The starting design is an antibody Fv, a paired heavy and light variable domain, set against a DUF1508 domain-containing protein from Alphaproteobacteria. Its structures and the verdicts on its variants are all computed, and none has been tested by experiment. Residues are numbered sequentially along each chain, without an antibody numbering scheme.

Target: MKRETANRLCPRLGGMLEVIIERWTNPDGSTDYMWSVWQSGNRIQMSGTYPTSDAAEADAFEFCTETLNGTPDRVSRL

Starting design: VH: EVQLQESGTELVKPGASVKISCKASGYTFTSPATHWVKQRPEQGLEWIGYINTNDGNTKYNEKFKVKATLTADQSSSTAYMQLNSLTSEDSAVYFCKRRDYQGGLNYYWGQGTTLTVSS VL: DIELTQSPSSLSASLGGKVTITCKASQDVGLYFGWYQHKPGKGPRLLIHYAGVLLPGIPSRFRGSGSGRDYSFSISNLEGGDIATYYCLQKRGSRTFGGGTKLEIK

In silico complex, binder last:
């Protein structure tokens, strides 16, 4: 059971699962997007860069599904 | 260097079962999801499914739901695929794949397990 | 299942040239689309995902585009190392691959 193993990624049970999509403007004016996944106020994972926020969001959802067996409760764009 | 070690090549008879393993070794992945892919030269690539090695959660291609059973041993970070009621159509190379989010978008593949089903 | 019709099934091209491969999905797959390279004796290699996003380390002479049901993949400035079979992939539903395109360099 995954609840019996310390140090494994926590399941969504007992905590809010949140995705944050951050937009970053590079010195050359181009834009990059990054996602981070948070559970109960703790950052579980962050990404590299994506050219669009939609691609970043899609990848964050894949991470949540396959790694955390969960679906985000909230998606925020910064 | 191989971060996913699959079990070796198998020669089996029709009607038997086989269990193929895929072990994460010498590397810690940020995702426990292990995907399996079947490769045949004339039929190309087919996705079989995945298993999360930490909690045992699975998702299957419907085509393989009866043929394949995915299991895991979380203590050793090892995924298993059992193929049942083998026929010549199951002769293929079987790859496992994992994704790592450290340092960007990386996908790691096992070396492949060649399964030959013959009488 | 979502079917992918990949064209052509084989290509022959010259070093330094350009090739284009197309793939049509039986239904809308949006961003959930990618391209694999497969060489005999090796595991498949994901080149592009989310329709046009190159994976790290993949040179920009590889390009993907498309949306909805219609997707294309191109390789410019062909090198001998590009000899492989290329597959489209969708992952909106249960993952499926196109039939593949064998690329030869003459």
């Amino acid at each position: 059971m995954k609840r019996e193993t310390a140090n494994r990624l926590c399941p969504r049970l007992g905590g809010m699962l949140e995705v944050i999509i951050e937009r970053w403007t590079n010195p050359d004016g181009s834009t990059d997007y990054m996602w981070s996944v948070w559970q109960s106020g703790n950052r579980i994972q962050m990404s590299g860069t994506y050219p669009t926020s939609d691609a970043a969001e899609a990848d964050a959802f894949e991470f949540c599904t396959e790694t955390l067996n969960g679906t985000p409760d909230r998606v925020s764009r910064l | 260097e191989v971060q996913l070690q699959e079990s070796g090549t198998e020669l089996v008879k029709p009607g038997a079962s086989v269990k193929i393993s895929c072990k994460a070794s010498g590397y810690t992945f940020t995702s426990p999801a292990t995907h399996w892919v079947k490769q045949r030269p004339e039929q190309g690539l087919e996705w079989i499914g995945y298993i999360n090695t930490n909690d045992g959660n699975t998702k299957y291609n419907e085509k393989f739901k009866v043929k394949a059973t995915l299991t895991a041993d979380q203590s050793s970070s090892t995924a298993y695929m059992q193929l049942n009621s083998l026929t010549s159509e199951d002769s293929a190379v079987y790859f496992c794949k994992r994704r790592d989010y450290q340092g960007g978008l990386n996908y790691y593949w096992g070396q492949g397990t060649t399964l030959t089903v013959s009488s | 299942d979502i079917e992918l019709t990949q064209s052509p099934s084989s290509l022959s091209a010259s070093l330094g040239g350009k090739v284009t491969i197309t793939c049509k999905a039986s239904q809308d797959v949006g961003l959930y689309f990618g391209w694999y390279q497969h060489k005999p004796g090796k595991g498949p290699r994901l080149l592009i995902h989310y329709a046009g996003v190159l994976l790290p380390g993949i040179p920009s002479r590889f390009r993907g585009s498309g949306s909805g049901r219609d997707y294309s993949f191109s390789i410019s400035n062909l090198e001998g190392g590009d000899i492989a079979t290329y597959y489209c992939l969708q992952k909106r539903g249960s993952r499926t691959f196109g039939g593949g395109t064998k690329l030869e360099i003459k």

The antibody sits along a target helix rich in acidic residues. Heavy R99 forms salt bridges with target D59 and E62, light K91 with E62, and light R95 with E62 and E66. Heavy Y101 lies against target W35, Q45 and F63. Light L31, Y32 and Y50 cover the helix from D54 to D59, while the first two heavy loops meet E66, T67 and N69. Each trial makes substitutions in the best design so far, called the baseline.

What happens with heavy D55W and light Y32F? Result: the pair is disfavored by the calculation. The aspartate only grazed target N69, whereas the tryptophan reaches target R8 through P11 and L68 and hydrogen-bonds to the L9 backbone. Light F32 still rests on target A58, but heavy N52 loses its bond to the target T67 backbone. More contact does not guarantee a better design.

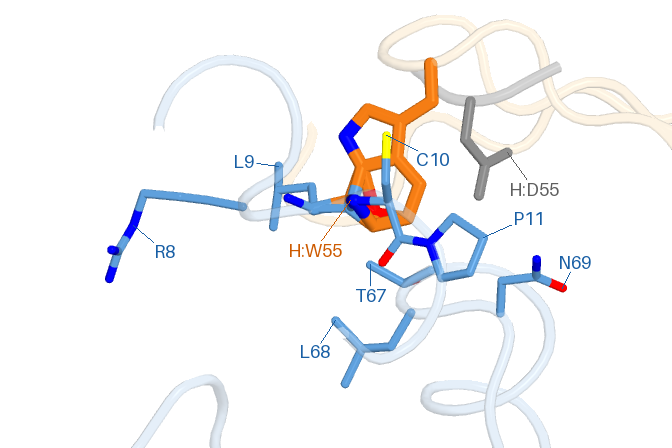
Heavy D55W near target R8 to P11 and T67 to N69, with the old side chain gray, the new one orange and target residues blue. The close-ups each come from a single predicted structure, whose polar contacts are dashed; the description keeps to bonds found in a majority of the models.

How do heavy N54P and light L31F fare? Result: they are computed to be unfavorable. Proline gives up a faint touch on target L9, and phenylalanine meets target D54 as leucine did. Heavy Y101 and Q102 gain backbone bonds to target G48, but Y101 leaves target Q45 and heavy N52 loses its bond to the target E66 backbone.

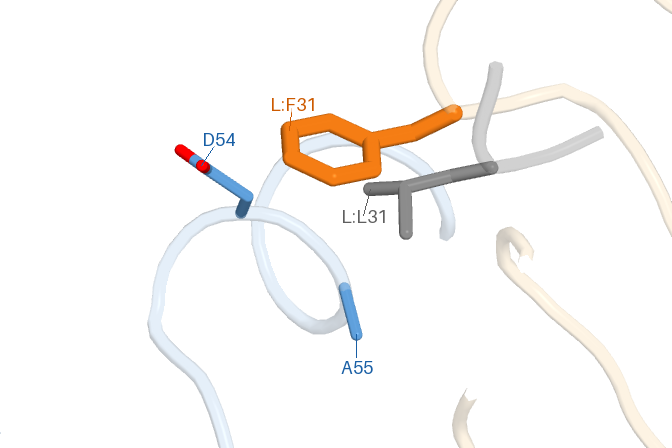
Light L31F beside target D54 and A55.

What about heavy P32S with heavy R99M? Result: the calculation strongly disfavors them. The proline rested on target T67 and the arginine paired with D59 and E62. The variant cannot be placed reliably, so its contacts are unknown. Losing a positive charge beside two carboxylates is a plausible cause, though the proline changed too.

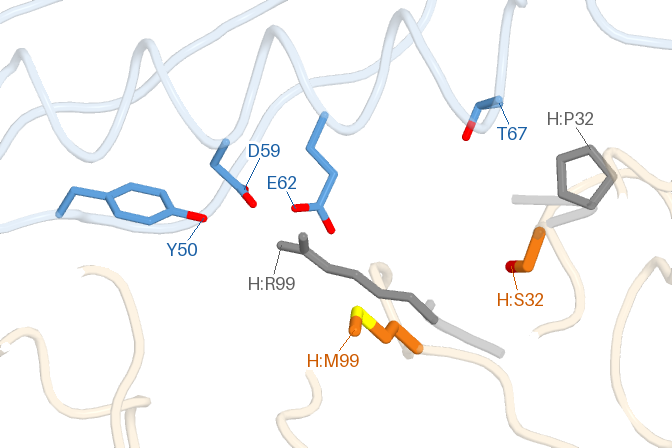
Heavy R99M and P32S laid onto the earlier pose, with target Y50, D59, E62 and T67.

Where do heavy Q102S and light L31I lead? Result: they are favored by the calculation and enter the baseline. Serine brushes target Q45, where glutamine had no consistent partner. Isoleucine keeps the contact with target D54, and heavy T30 now meets target Q45. These small differences do not clearly explain the gain.

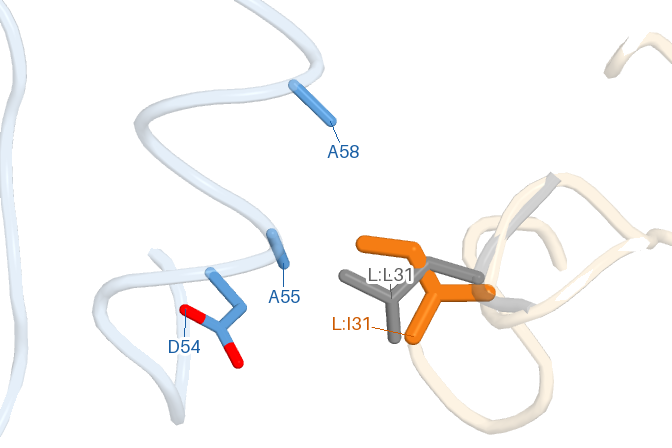
Light L31I beside target D54, A55 and A58.

What do heavy L105V and light I31F do? Result: the combination is computed to be unfavorable. The shorter valine nearly loses the leucine's contact with target Y50, while phenylalanine reaches target A58 as well as D54. Both trials with phenylalanine at light 31 fall short, hinting that a ring suits this spot poorly, although neither isolates it.

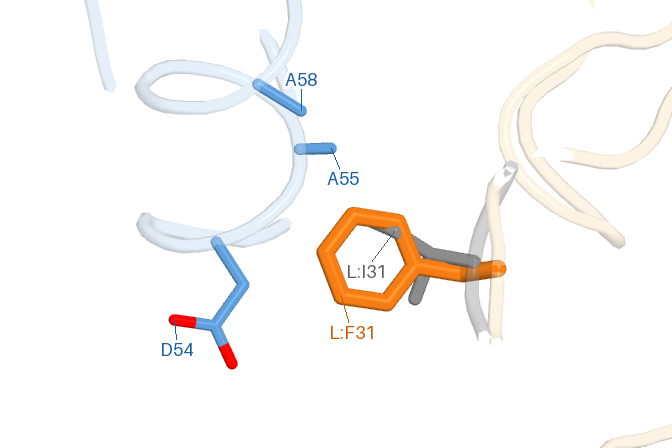
Light I31F beside target D54, A55 and A58.

What follows from heavy Y101R and light Y50D? Result: they are strongly disfavored, and the calculation finds no dependable placement. In the baseline, heavy Y101 lies against target W35, Q45, D59 and F63 and hydrogen-bonds to E62. Light Y50 covers target A55, A58 and D59 and hydrogen-bonds to D59. Both rings are now gone, and the new aspartate would probably face a like charge.

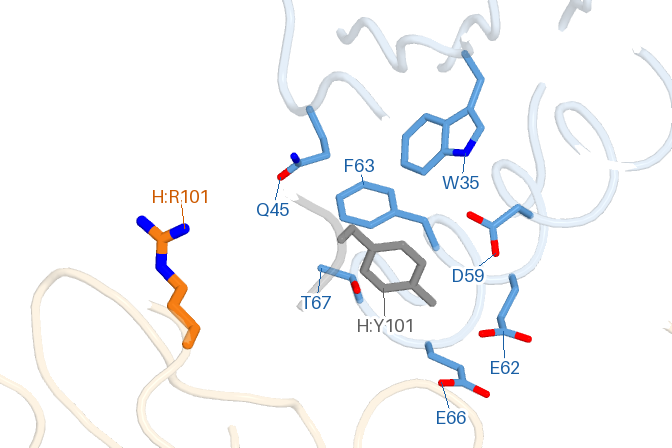
Heavy Y101R laid onto the earlier pose, with target W35, Q45, D59, E62, F63, E66 and T67.

How does the design respond to heavy Y107E and light R95Y? Result: the calculation favors the pair, and both are carried forward. Light 95 trades salt bridges with target E62 and E66 for a hydrogen bond to E66. Heavy 107 loses a marginal contact with E62, while heavy Y101 settles against that glutamate and heavy G104 bonds through its backbone to target Y50. This acidic surface apparently does not need every positive charge offered to it.

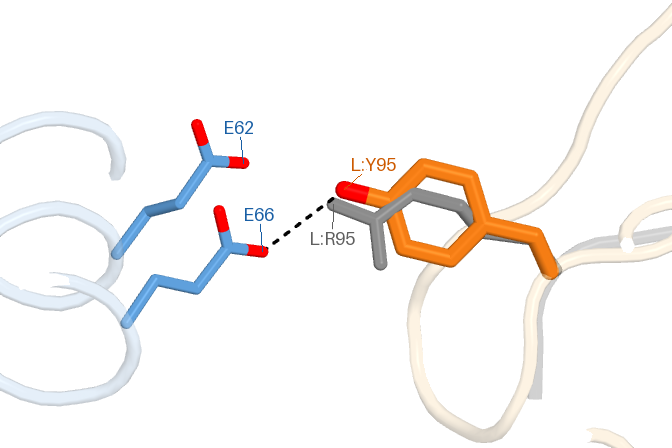
Light R95Y with target E62 and E66.

And heavy R99K with light K91L? Result: the pair is computed to be about neutral, so the baseline stands. Lysine at heavy 99 keeps the salt bridge to target D59 but not E62, and leucine at light 91 gives up its own bridge to E62. Heavy S31 and Y101 gain hydrogen bonds to target E66 as light Y95 loses one. The charge pair with D59 may matter more than those with E62.

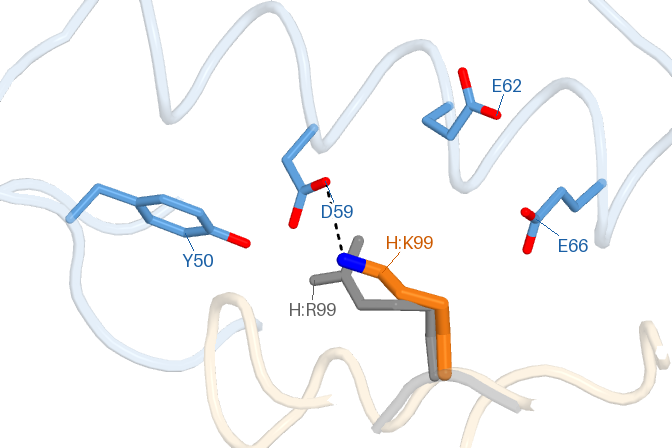
Heavy R99K with target Y50, D59, E62 and E66.

What comes of light L55A and light R92Y? Result: they are computed to be favorable and join the baseline. Neither position holds a consistent target contact before or after. Elsewhere, heavy N57 and Y101 regain contact with target N69 and Q45 respectively, while heavy P32 and G104 loosen from target T67 and Y50. The benefit may be indirect, and the contacts leave it unexplained.

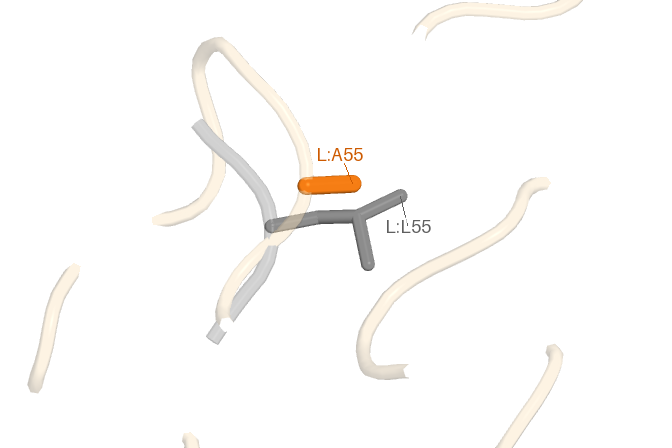
Light L55A, with no target residue close enough to be drawn.

How do heavy P32L and heavy Y101Q compare with the baseline? Result: they are strongly disfavored by the calculation. Leucine makes fuller contact with target T67 than proline did, including a backbone hydrogen bond. Glutamine keeps target W35, F63 and the backbone bond to G48, but loses Q45, D59 and the bond to E62. A narrow side chain probably cannot fill the space the ring occupied.

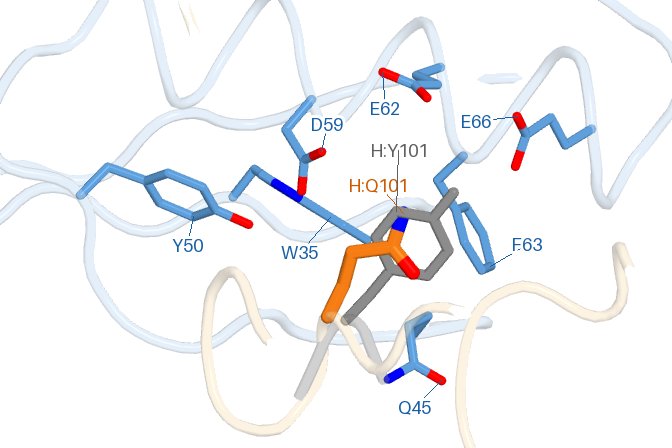
Heavy Y101Q among target W35, Q45, Y50, D59, E62, F63 and E66.

What is the effect of heavy T30M and light Y50M? Result: the calculation disfavors them. Heavy 30 loses its slight contact with target I44 and T67. Methionine at light 50 still covers target A55 and A58 but, lacking a hydroxyl, drops the hydrogen bonds to D59. Light H49 picks up a bond to D59, evidently without making up for the pair.

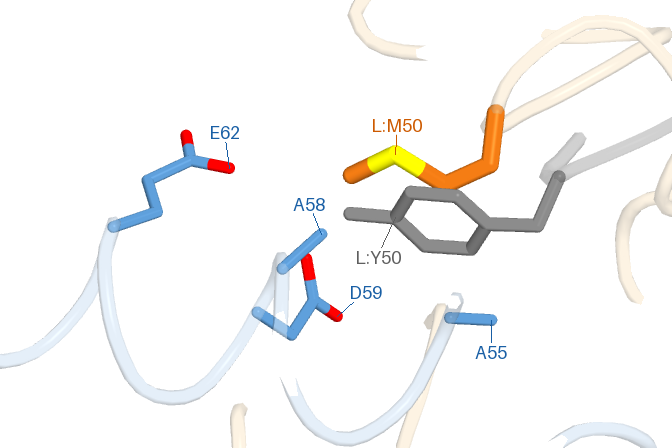
Light Y50M with target A55, A58, D59 and E62.

How about heavy T30R and heavy Y50H? Result: these are computed to be unfavorable. Arginine only skims target Q45, F63 and T67, making little more contact than threonine did. The smaller histidine no longer reaches target E66, which the tyrosine lay against. Heavy R99 and Y101 also lose their polar links to target E62.

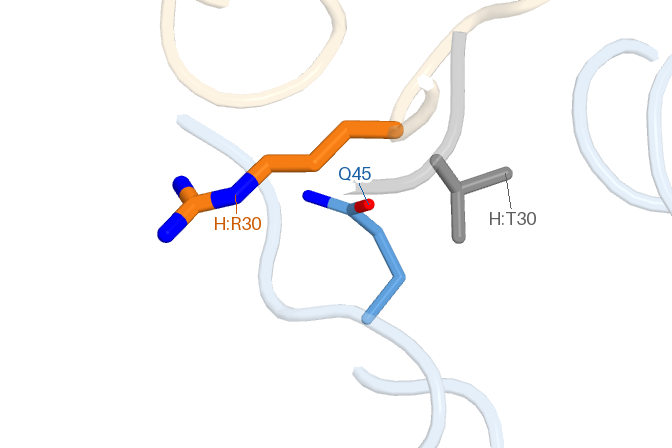
Heavy T30R near target Q45, with the old binder laid onto the new pose.

What happens when heavy S102Q accompanies light I31K? Result: the pair is computed to be highly unfavorable. The restored glutamine lacks the backbone hydrogen bond that serine makes to target G48 in the baseline. Lysine might seem a natural partner for target D54, yet it loses the isoleucine's contact there, and the antibody shifts position. A nearby opposite charge is no promise of a salt bridge.

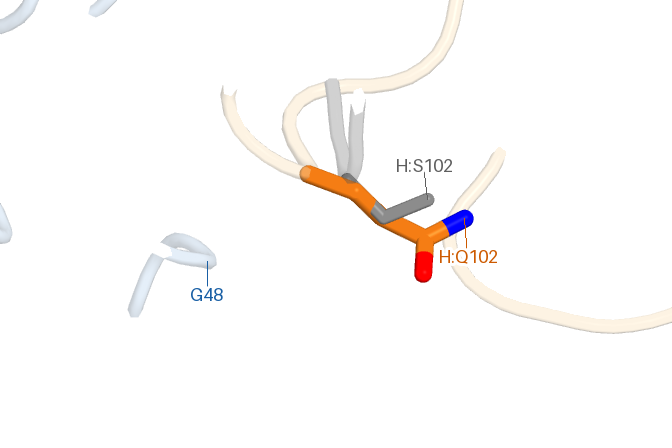
Heavy S102Q near target G48, with the old binder laid onto the new pose.

Where do heavy P32L and light I31G leave the design? Result: the calculation strongly disfavors it. This time leucine makes no lasting contact, where proline grazed target T67, and glycine has no side chain to offer target D54. The antibody moves, and heavy N57 lets go of target N69. Along with the lysine trial, this suggests that nonpolar bulk at light 31 helps seat the antibody.

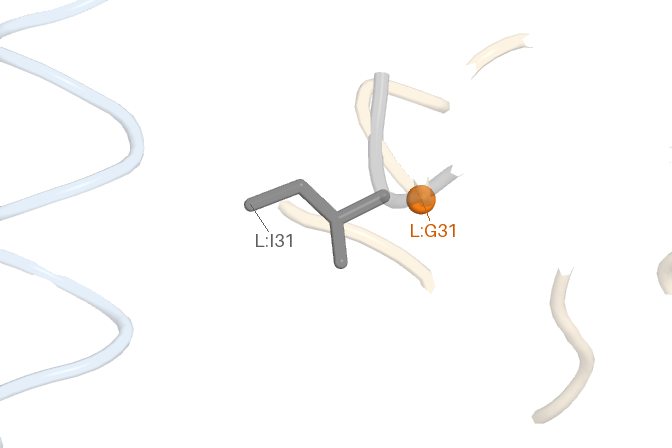
Light I31G with the old binder laid onto the new pose and no target residue close enough to be drawn.

What do heavy N57D and heavy R99H bring? Result: they are computed to be very unfavorable. Aspartate keeps the hydrogen bond to target N69 but loses the close fit against it. Histidine, mostly uncharged at neutral pH, replaces the salt bridges to target D59 and E62 with hydrogen bonds. Since lysine was tolerated and the methionine variant also fared badly, heavy 99 probably needs a positive charge, though the added aspartate may share the blame.

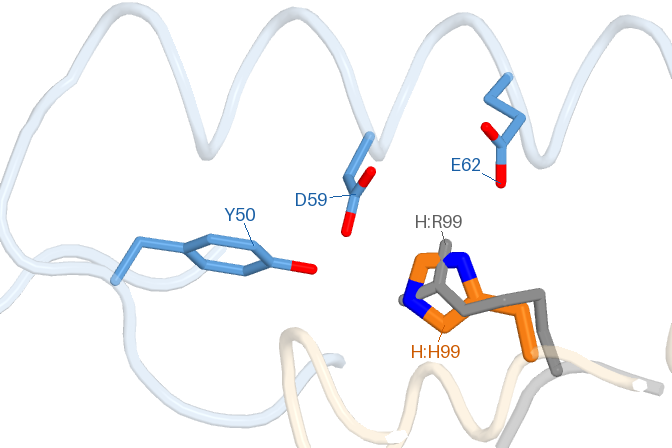
Heavy R99H with target Y50, D59 and E62.

What is the verdict on heavy N54H and light Y95A? Result: the calculation neither favors nor disfavors them, and they are not kept. Heavy 54 loses a hydrogen bond to the target T67 backbone, and light 95 loses its bond to E66. Heavy S31 and P32 gain contacts with T67, perhaps compensating. The earlier gain with R95Y therefore may not depend on the tyrosine itself.

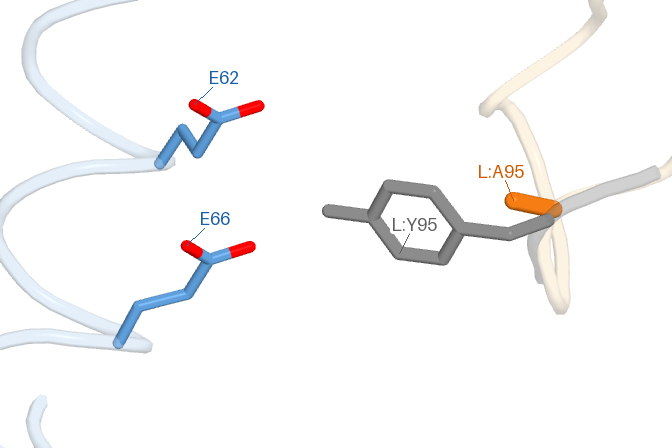
Light Y95A with target E62 and E66.

How do heavy P32G and heavy Y101W work together? Result: the pair is disfavored by the calculation. Glycine, like proline, just grazes target T67. Tryptophan keeps the tyrosine's packing partners and adds target E62 and E66, but loses the hydrogen bonds to G48 and E62. Heavy R99 also loses its bridge to E62, so the larger ring may crowd its neighbors.

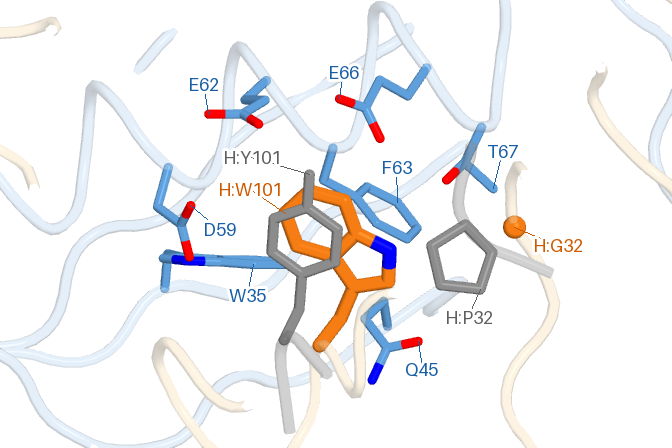
Heavy Y101W and P32G with target W35, Q45, D59, E62, F63, E66 and T67.

What about heavy Y101H with heavy G104E? Result: the outcome is computed to be strongly unfavorable. Histidine hydrogen-bonds to target Q45 and keeps F63, but loses W35, D59, E62 and G48. Glycine sat lightly against target G48 to Y50 and D59, whereas glutamate finds no partner and may be too bulky or too negative there. The antibody shifts, and heavy S102 also parts from target G48.

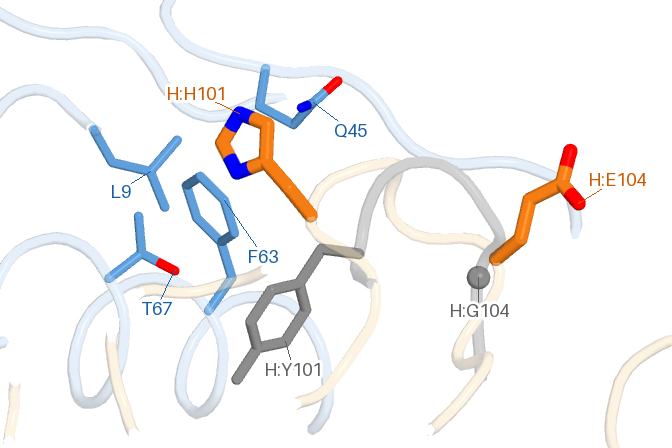
Heavy Y101H and G104E with target L9, Q45, F63 and T67, the old binder laid onto the new pose.

The best design overall is the baseline set in the ninth trial. It carries heavy Q102S and Y107E with light L31I, L55A, R92Y and R95Y. The calculation strongly favors it over the start and predicts its interface with confidence.

Final design: VH: EVQLQESGTELVKPGASVKISCKASGYTFTSPATHWVKQRPEQGLEWIGYINTNDGNTKYNEKFKVKATLTADQSSSTAYMQLNSLTSEDSAVYFCKRRDYSGGLNEYWGQGTTLTVSS VL: DIELTQSPSSLSASLGGKVTITCKASQDVGIYFGWYQHKPGKGPRLLIHYAGVLAPGIPSRFRGSGSGRDYSFSISNLEGGDIATYYCLQKYGSYTFGGGTKLEIK

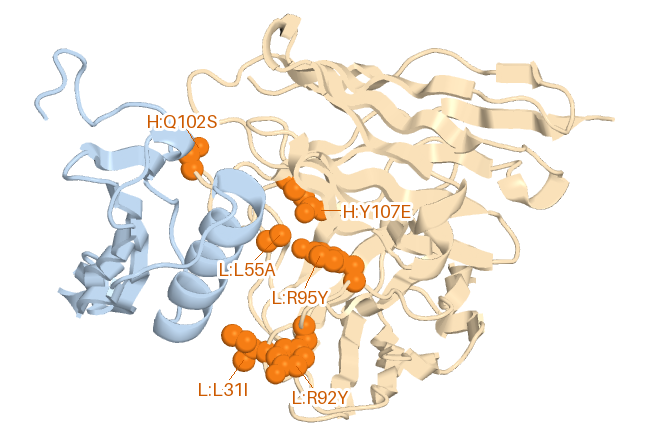
The whole final complex, with the target pale blue, the binder pale orange and side chains that differ from the start as orange spheres.

Because substitutions came in pairs, what this target wants is inferred from patterns. The predictions favor a positive side chain at heavy 99, arginine or lysine, facing target D59. They favor tyrosine at heavy 101, lying against target W35, Q45 and F63 and hydrogen-bonding to E62, with the backbone of heavy 101 and 102 meeting target G48. Light 50 also does best as tyrosine, whose ring covers target A55 and A58 while it bonds to D59. Light 31 suits a branched aliphatic residue against target D54. Around this core, the favored design keeps heavy L105 on target Y50, heavy H35 and Y50 at target E66, and heavy N52 and N57 along target E66 to N69.

Positive charge at light 91 and 95 appears dispensable. The predictions argue against neutralizing heavy 99, replacing the tyrosines at heavy 101 and light 50, or putting a ring, a lysine or a glycine at light 31. Every variant that replaces heavy P32 or lengthens heavy T30 also falls behind, as do those adding an acidic residue at heavy 57, heavy 104 or light 50.